# A helical minibinder on a CheB-type methylesterase domain, one substitution at a time

Met46 of the target is a long, flexible, greasy side chain on a helix. Around it lie Phe43 and Ile50, also hydrophobic, while Lys16, Asp45, Glu53 and Lys54 bring charge and Tyr19 offers both a ring and a hydroxyl. A binder here has to cover grease and answer charge at once.

The target is a CheB-type methylesterase domain-containing protein from Spirochaetota, possibly one domain of a longer chain. Both the structures and the rankings below are computed, and no experiment has yet tested them. To "rank higher" means to have better predicted binding.

Target sequence: MKYDFVSIILTAGGPKALYQIIDQFEPDFPLPVLFLSSLPPTFDDMFVQIVSEKSQLPISVVEHKTFLKREMLVSKAGYYFQVSKNKELNIKKIEPDKCFINEFIKDSYSNNLNFITIILAGMLISDQILEACSFLKEKNYPILVQDIYSNPNIQLQYEDSLPAKIIENNSYTHKIPLEKIVPALNQLIL

The binder is an 88-residue helical minibinder. Helix 1 and helix 2 supply almost all of its modelled contacts. Phe23, Phe27, Ala37, Phe40 and Ile41 surround the target's Met46, Arg15 forms a salt bridge with Glu53, and Tyr47 lies against Tyr19 and Gln20.

Starting binder sequence: MKYENIEELKKAIRRQIDLLEKFLKRFRKDENVDEEALDFIGELLEYKKKEVEEELKDDDAYQYFLRRVEELFELFREIRERNERRRR

Backbone model:
């Protein structure tokens, strides 16, 4: 199966999980990786610098229209990604009455894009994410959710978290311990 | 992939610790530190301590890296305590 990109949902708390696995992405990883986040501007800069030091792939902040390319990409604060049918990468201002993650997913699907969604430990910012993931599952798009229950030492920290709600709602295709997410992703892409 | 040898691993850990120190020193100067950003640094310090203990325990530089991490924990606590006083 051919995929256009990987998206990683990063809500508050998710950057810690990403930091732990970011170096498992090999330099020849074949797909663009889009971080779906709305982190504060000062945190975005620190996040990018810290994760970039550990990452084997370049991480860039997208401030203007560009193209999908084999690197890791995060939108500037206040904006979310839009990927066109011809695989141009645009950014759009986040609207206060809409969940930008849900908007990204619906737009990407309607543009006939094939993509994998990764859900890391983090805060649930909107129930619309659960709806969007159920939609993707119904359409047979892969959804890899961090299995927060595989490590009992962290389970209590993540009650009511995004992964907890995705698991409870059964809105995923693969439930995977954190350290095995990148290996599983590599197998799906083969 | 992982590092080819322990010397490359030590270089990487040093760079990562130096970067955490850079942001902690910046936070110390700032009057308003985002608590989520501070929490992130604290979590990474815990992760780095574990990595040093697990990966470098038999290396001659072990005590150096542990001392560096502990120095950053002291700086982290200083900033956290300052912020708590300002919020109370």
């Amino acid at each position: 199966m051919k995929y256009d990109f990987v998206s990683i949902i990063l809500t508050a708390g998710g950057p810690k999980a990403l930091y732990q696995i970011i170096d498992q992405f090999e330099p020849d990883f074949p797909l663009p990786v889009l971080f779906l986040s709305s982190l504060p501007p000062t945190f975005d800069d620190m996040f990018v610098q810290i994760v970039s030091e550990k990452s084997q792939l370049p991480i860039s902040v997208v401030e203007h229209k560009t193209f999908l390319k084999r690197e890791m990409l995060v939108s500037k604060a206040g904006y979310y990604f839009q990927v066109s049918k011809n695989k141009e990468l645009n950014i759009k201002k986040i609207e206060p009455d809409k969940c930008f993650i849900n908007e990204f997913i619906k737009d990407s699907y309607s543009n006939n894009l094939n993509f994998i969604t990764i859900i890391l430990a983090g805060m649930l910012i909107s129930d619309q994410i659960l709806e969007a993931c159920s939609f993707l599952k119904e359409k047979n798009y892969p959804i890899l959710v961090q299995d927060i229950y595989s490590n009992p030492n962290i389970q209590l920290q993540y009650e009511d978290s995004l992964p907890a709600k995705i698991i409870e709602n059964n809105s995923y295709t693969h439930k995977i311990p954190l350290e095995k997410i990148v290996p599983a992703l590599n197998q799906l892409i083969l | 992939m992982k590092y080819e040898n322990i010397e490359e691993l030590k270089k990487a850990i040093r760079r990562q610790i130096d970067l955490l120190e850079k942001f902690l020193k910046r936070f110390r100067k700032d009057e308003n530190v985002d608590e989520e950003a501070l929490d992130f640094i604290g979590e990474l310090l815990e992760y780095k301590k574990k990595e040093v203990e697990e990966e470098l325990k038999d290396d001659d530089a072990y005590q150096y890296f542990l001392r560096r991490v502990e120095e950053l924990f002291e700086l982290f606590r200083e900033i956290r305590e300052r912020n708590e006083r300002r919020r109370r």

## p.Phe27Val with p.Phe40Met

Two binder aromatics change together. Phe27, on helix 1, rests on the target's Met46. Phe40, on helix 2, reaches Pro15, Lys16, Phe43, Met46 and Ile50.

This candidate ranks far lower than the starting design, which remains the running best. Val27 has no lasting target contact, and Met40 keeps Pro15 and Phe43, adds Leu39, but loses Met46 and Ile50. Lost hydrophobic cover over Met46 is the likely reason, though the pair can't be separated.

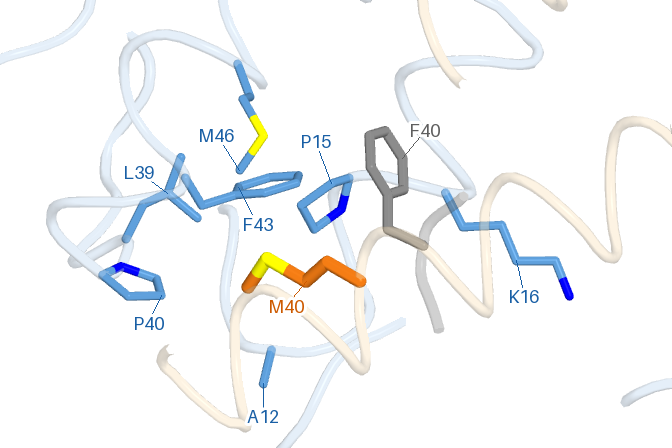
Binder p.Phe40Met near target Pro15, Phe43 and Met46, with the old side chain gray, the new one orange and target residues blue. Dashes in these pictures mark polar contacts in a single prediction; some don't hold up in repeat predictions, and the text doesn't count them.

## p.Gln16Met

Gln16 sits on helix 1, at the edge of the interface, where it makes only slight contact with the target's Tyr19, Glu53 and Lys54. The substitution trades a polar side chain for a greasy one of similar length.

The result ranks lower, and the starting design stays in place. Met16 actually gains contact, lying against Tyr19, Ile50 and Glu53. Perhaps a hydrophobic side chain gains little beside charged Glu53 and Lys54; the contacts alone don't explain the drop.

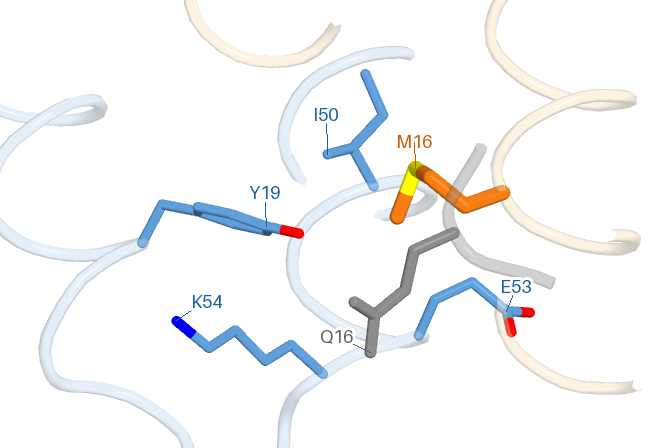
Binder p.Gln16Met beside target Tyr19, Ile50, Glu53 and Lys54.

## p.Leu20Phe with p.Phe23Leu

Here a ring moves along helix 1. Leu20 merely grazes the target's Ile50, whereas Phe23 covers Met46, Gln49 and Ile50.

Ranked against the running best, the candidate falls far lower and is dropped. Phe20 now presses on Ile50, but Leu23 no longer touches Gln49, and Lys48 elsewhere on the binder loses Tyr19. One inference is that a ring at 20 doesn't replace the one at 23; which substitution does the harm is unresolved.

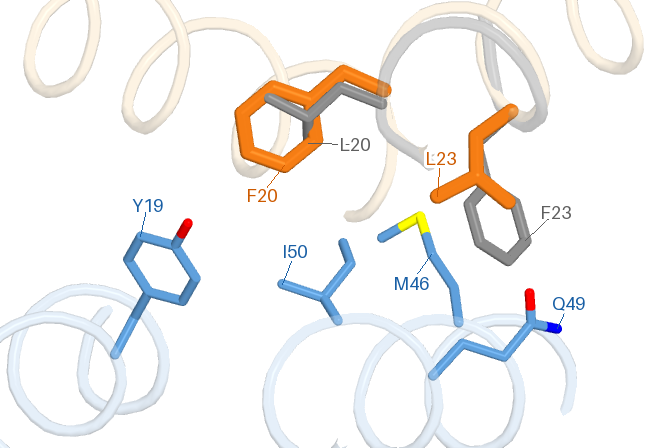
Binder p.Leu20Phe and p.Phe23Leu with target Met46, Gln49 and Ile50.

## p.Leu19Phe with p.Arg26Ser

Both residues are on helix 1. Leu19 contacts the target's Ile50 and Glu53, and Arg26 lies loosely near Asp45, its opposite in charge.

Far lower again: the running best is unchanged. Phe19 keeps both old contacts and adds Gln49, while Ser26 reaches nothing steadily. Losing a positive charge near Asp45 may contribute, but the larger ring at 19 could equally be at fault.

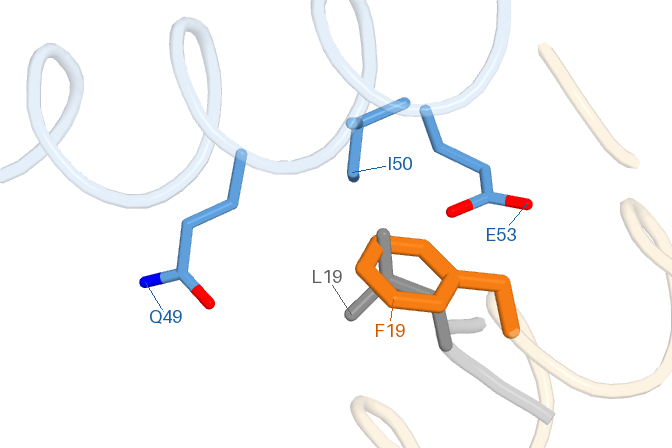
Binder p.Leu19Phe against target Gln49, Ile50 and Glu53.

## p.Met1Lys with p.Asp34Asn

These substitutions fall in loops. Met1, at the start of the chain, only brushes the target's Gln56, and Asp34, between the first two helices, has faint contact with Pro40 and Phe43.

This candidate ranks higher and becomes the running best, so Lys1 and Asn34 are carried forward. Asn34 settles on Pro40, while Lys1 shows no steady contact in this model. Removing a negative charge beside hydrophobic residues may help, but the two changes arrive together and neither can claim the gain.

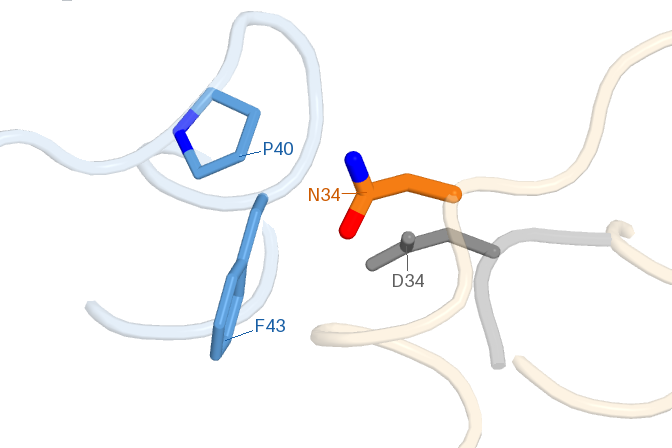
Binder p.Asp34Asn near target Pro40 and Phe43.

## p.Leu19Met

Position 19 returns, now alone. In the running best, Leu19 still contacts the target's Ile50 and Glu53.

Met19 ranks lower and is not kept. It touches Gln49 and Ile50 but gives up Glu53, and nearby Gln16 loses its hydrogen bond to that same glutamate. Arg15 meanwhile gains contact with Glu53, so the balance of contacts doesn't clearly account for the result. A more flexible side chain may simply be costlier to hold in place.

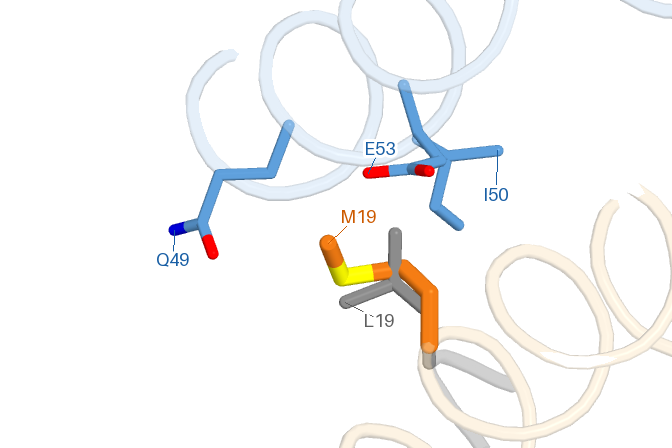
Binder p.Leu19Met with target Gln49, Ile50 and Glu53.

## p.Glu43Phe

Glu43, on helix 2, lies against the target's Lys16, a pairing of opposite charges, although no salt bridge is modelled between them. The substitution gives up that charge for a large aromatic ring.

The design ranks higher, and Phe43 joins the running best. The ring covers Lys16 and extends to Tyr19 and Gln20. Its broad hydrophobic surface probably suits Tyr19 and the carbon chain of Lys16. Arg26 also forms a salt bridge with Asp45 in this model, while Lys48 loses some contact with Tyr19.

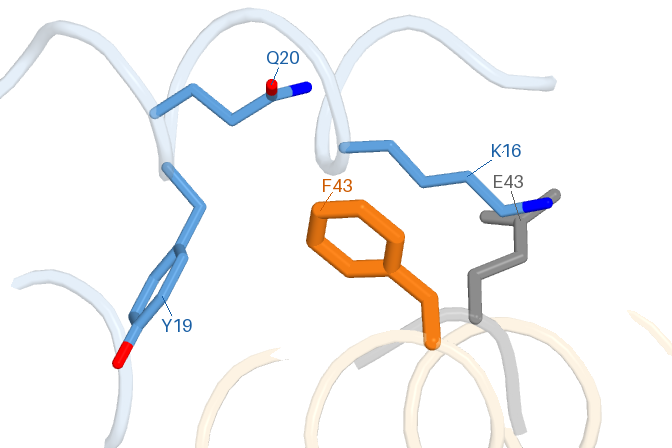
Binder p.Glu43Phe over target Lys16, Tyr19 and Gln20.

## p.Ile41Leu

Ile41, on helix 2, lies against the target's Met46. Leucine has the same number of atoms, branched one carbon further out.

The two versions rank about level, and Ile41 is retained. Leu41 makes the same contact with Met46, which fits the result: similar size and equal greasiness probably serve equally well.

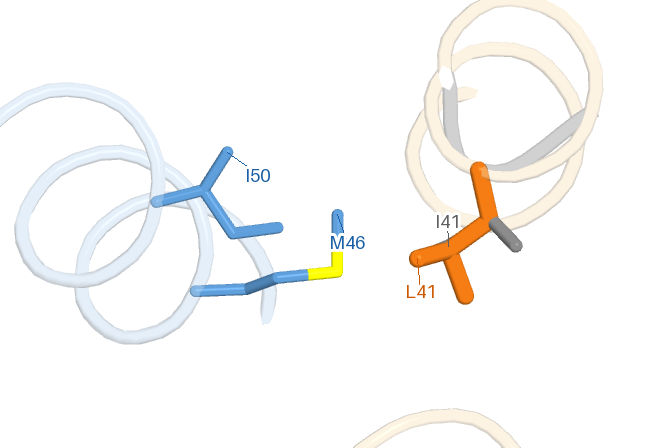
Binder p.Ile41Leu facing target Met46 and Ile50.

## p.Tyr47Glu

Tyr47, further along helix 2, covers the target's Tyr19 and Gln20 and hydrogen-bonds to Lys54. Glutamate would keep a polar group but remove the ring, and its negative charge might be expected to attract Lys54.

The candidate ranks lower, leaving the running best as it was. Glu47 has no steady target contact, and Lys48 loses its hydrogen bond to Tyr19. Charge alone apparently doesn't make up for the missing aromatic surface.

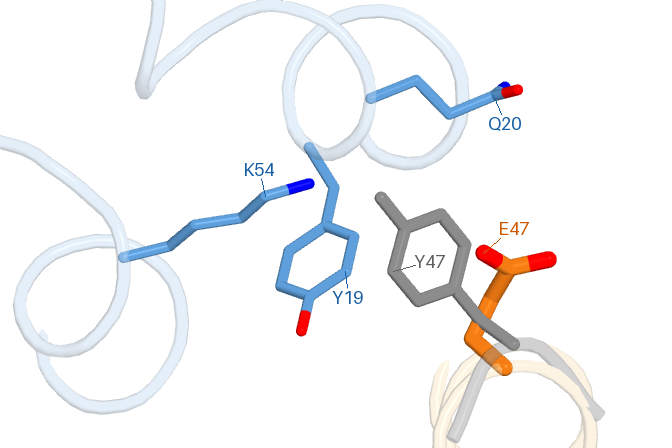
Binder p.Tyr47Glu near target Tyr19, Gln20 and Lys54.

## p.Lys2Arg

Lys2 sits in the loop before helix 1 and has no steady contact with the target. Arginine preserves its positive charge and adds reach.

In rank, there is nothing to choose between them, and Lys2 stays. Arg2 only skims the target's Asp23. So slight a contact, with the charge unchanged, would be expected to matter little.

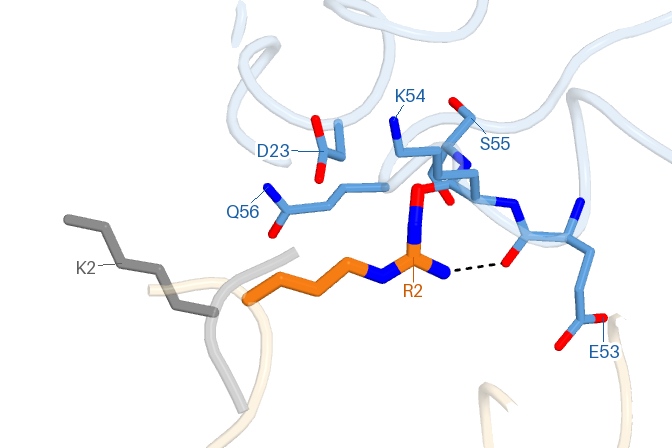
Binder p.Lys2Arg in the neighborhood of target Asp23 and Gln56.

## p.Phe43Val

The ring at position 43, which covers the target's Lys16, Tyr19 and Gln20, is now replaced by a small branched side chain.

Valine ranks far lower, and Phe43 remains. Val43 touches only Lys16. Around it, Asp39 loses its salt bridge with Lys16, Phe40 leaves Tyr19, and Tyr47 exchanges its hydrogen bond to Lys54 for one to Gln20. Valine is hydrophobic too, so size is the likelier shortfall: it is too small to span this patch.

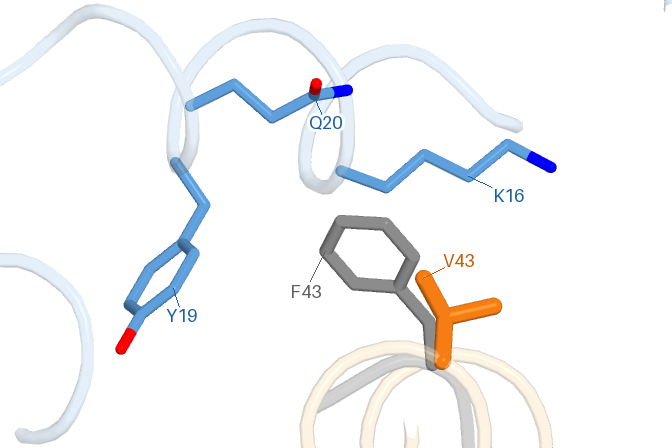
Binder p.Phe43Val at target Lys16, Tyr19 and Gln20.

## p.Gln16Met with p.Ile41Val

Methionine is tried again at 16, this time in the newer background and alongside a trimmed position 41. Gln16 now lies against the target's Glu53, and Ile41 against Met46.

The pair ranks about level with the running best, which is kept. Met16 touches Ile50 as well as Glu53, Val41 still meets Met46, and Lys48 loses its hydrogen bond to Tyr19. Gains and losses may cancel, but the two effects can't be told apart.

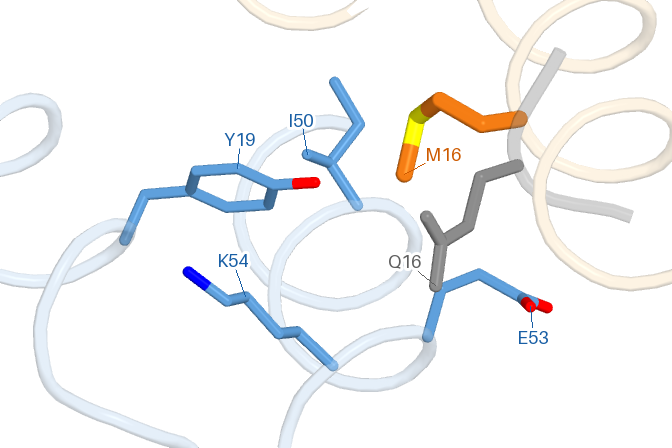
Binder p.Gln16Met with target Ile50 and Glu53, in the newer background.

## p.Asn34Asp

This substitution restores the original loop residue. Asn34 has only faint contact with the target's Pro40 in the current model.

Restoring aspartate leaves the rank about the same, and Asn34 stays. Asp34 touches Pro40 and Thr42 just as lightly. With so little contact either way, the charge probably counts for little here.

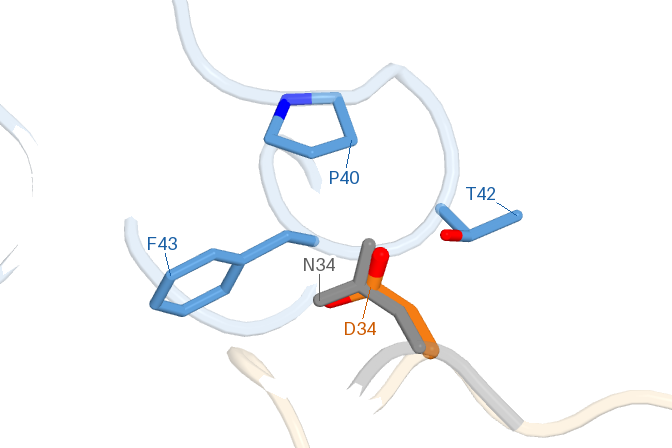
Binder p.Asn34Asp by target Pro40, Thr42 and Phe43.

## p.Leu19Ser

Leu19 now contacts the target's Gln49 and Ile50. Serine is much smaller, and polar.

Despite that, the candidate ranks about level; Leu19 is retained. Ser19 hydrogen-bonds to Gln49 and Glu53, while Arg15 loses its salt bridge with Glu53 and Phe40 its contact with Tyr19. New polar contacts may offset the lost ones.

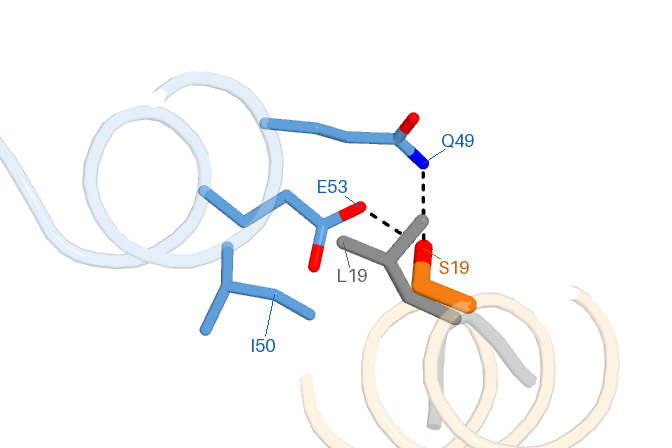
Binder p.Leu19Ser with target Gln49, Ile50 and Glu53.

## p.Gly42Ile with p.Arg77Glu

Gly42 is on helix 2 and Arg77 on helix 3. Neither has a steady contact with the target.

The rank is about level once more, and neither substitution is adopted. Ile42 and Glu77 don't reach the target either, so little direct effect would be expected.

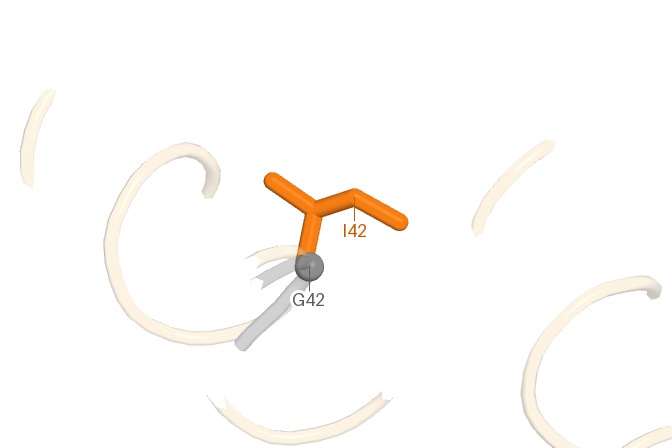
Binder p.Gly42Ile, with no target residue close enough to be drawn.

## The final design

The overall best is the starting design plus p.Met1Lys, p.Asp34Asn and p.Glu43Phe. It ranks higher than the start, and its modelled interface is predicted with confidence.

Final binder sequence: KKYENIEELKKAIRRQIDLLEKFLKRFRKDENVNEEALDFIGFLLEYKKKEVEEELKDDDAYQYFLRRVEELFELFREIRERNERRRR

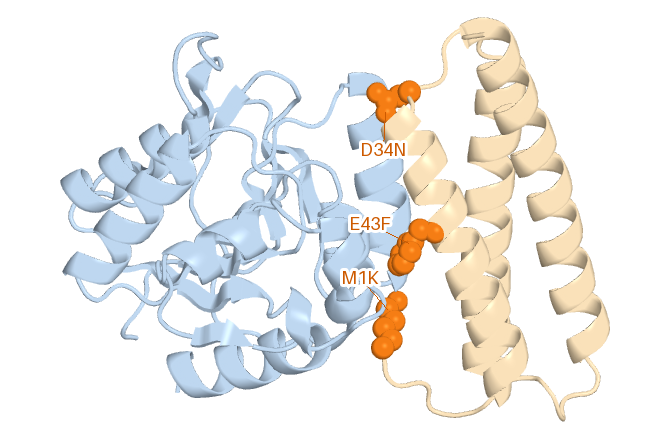
The whole complex, target pale blue and binder pale orange, with the side chains that differ from the start as orange spheres.

## What this target wants from a binder

The predictions favor a greasy center built on helices 1 and 2. Phe23, Phe27 and Phe40 cover the target's Met46 and its neighbors, and both candidates that shrank these rings rank far lower, though always with a second change present. Position 41 needs only a modest aliphatic side chain: leucine matches isoleucine, and valine seems tolerated.

Near Lys16, Tyr19 and Gln20, the predictions favor large aromatics. At 43, phenylalanine outranks both glutamate and valine; at 47, tyrosine outranks glutamate. Avoid small or purely charged replacements there.

Charge belongs at the rim, where Arg15 pairs with Glu53, Arg26 with Asp45 and Asp39 with Lys16. These pairings look worth keeping, although none was tested alone.

Position 19 gains nothing from bulk: methionine ranks lower, phenylalanine far lower in a pair, and serine about level. Methionine at 16 never helps. Loop position 34 accepts either asparagine or aspartate in the later background, so the earlier gain with Lys1 remains unassigned. More contact is no guarantee of a higher rank; what counts is which target residues are covered, and by what.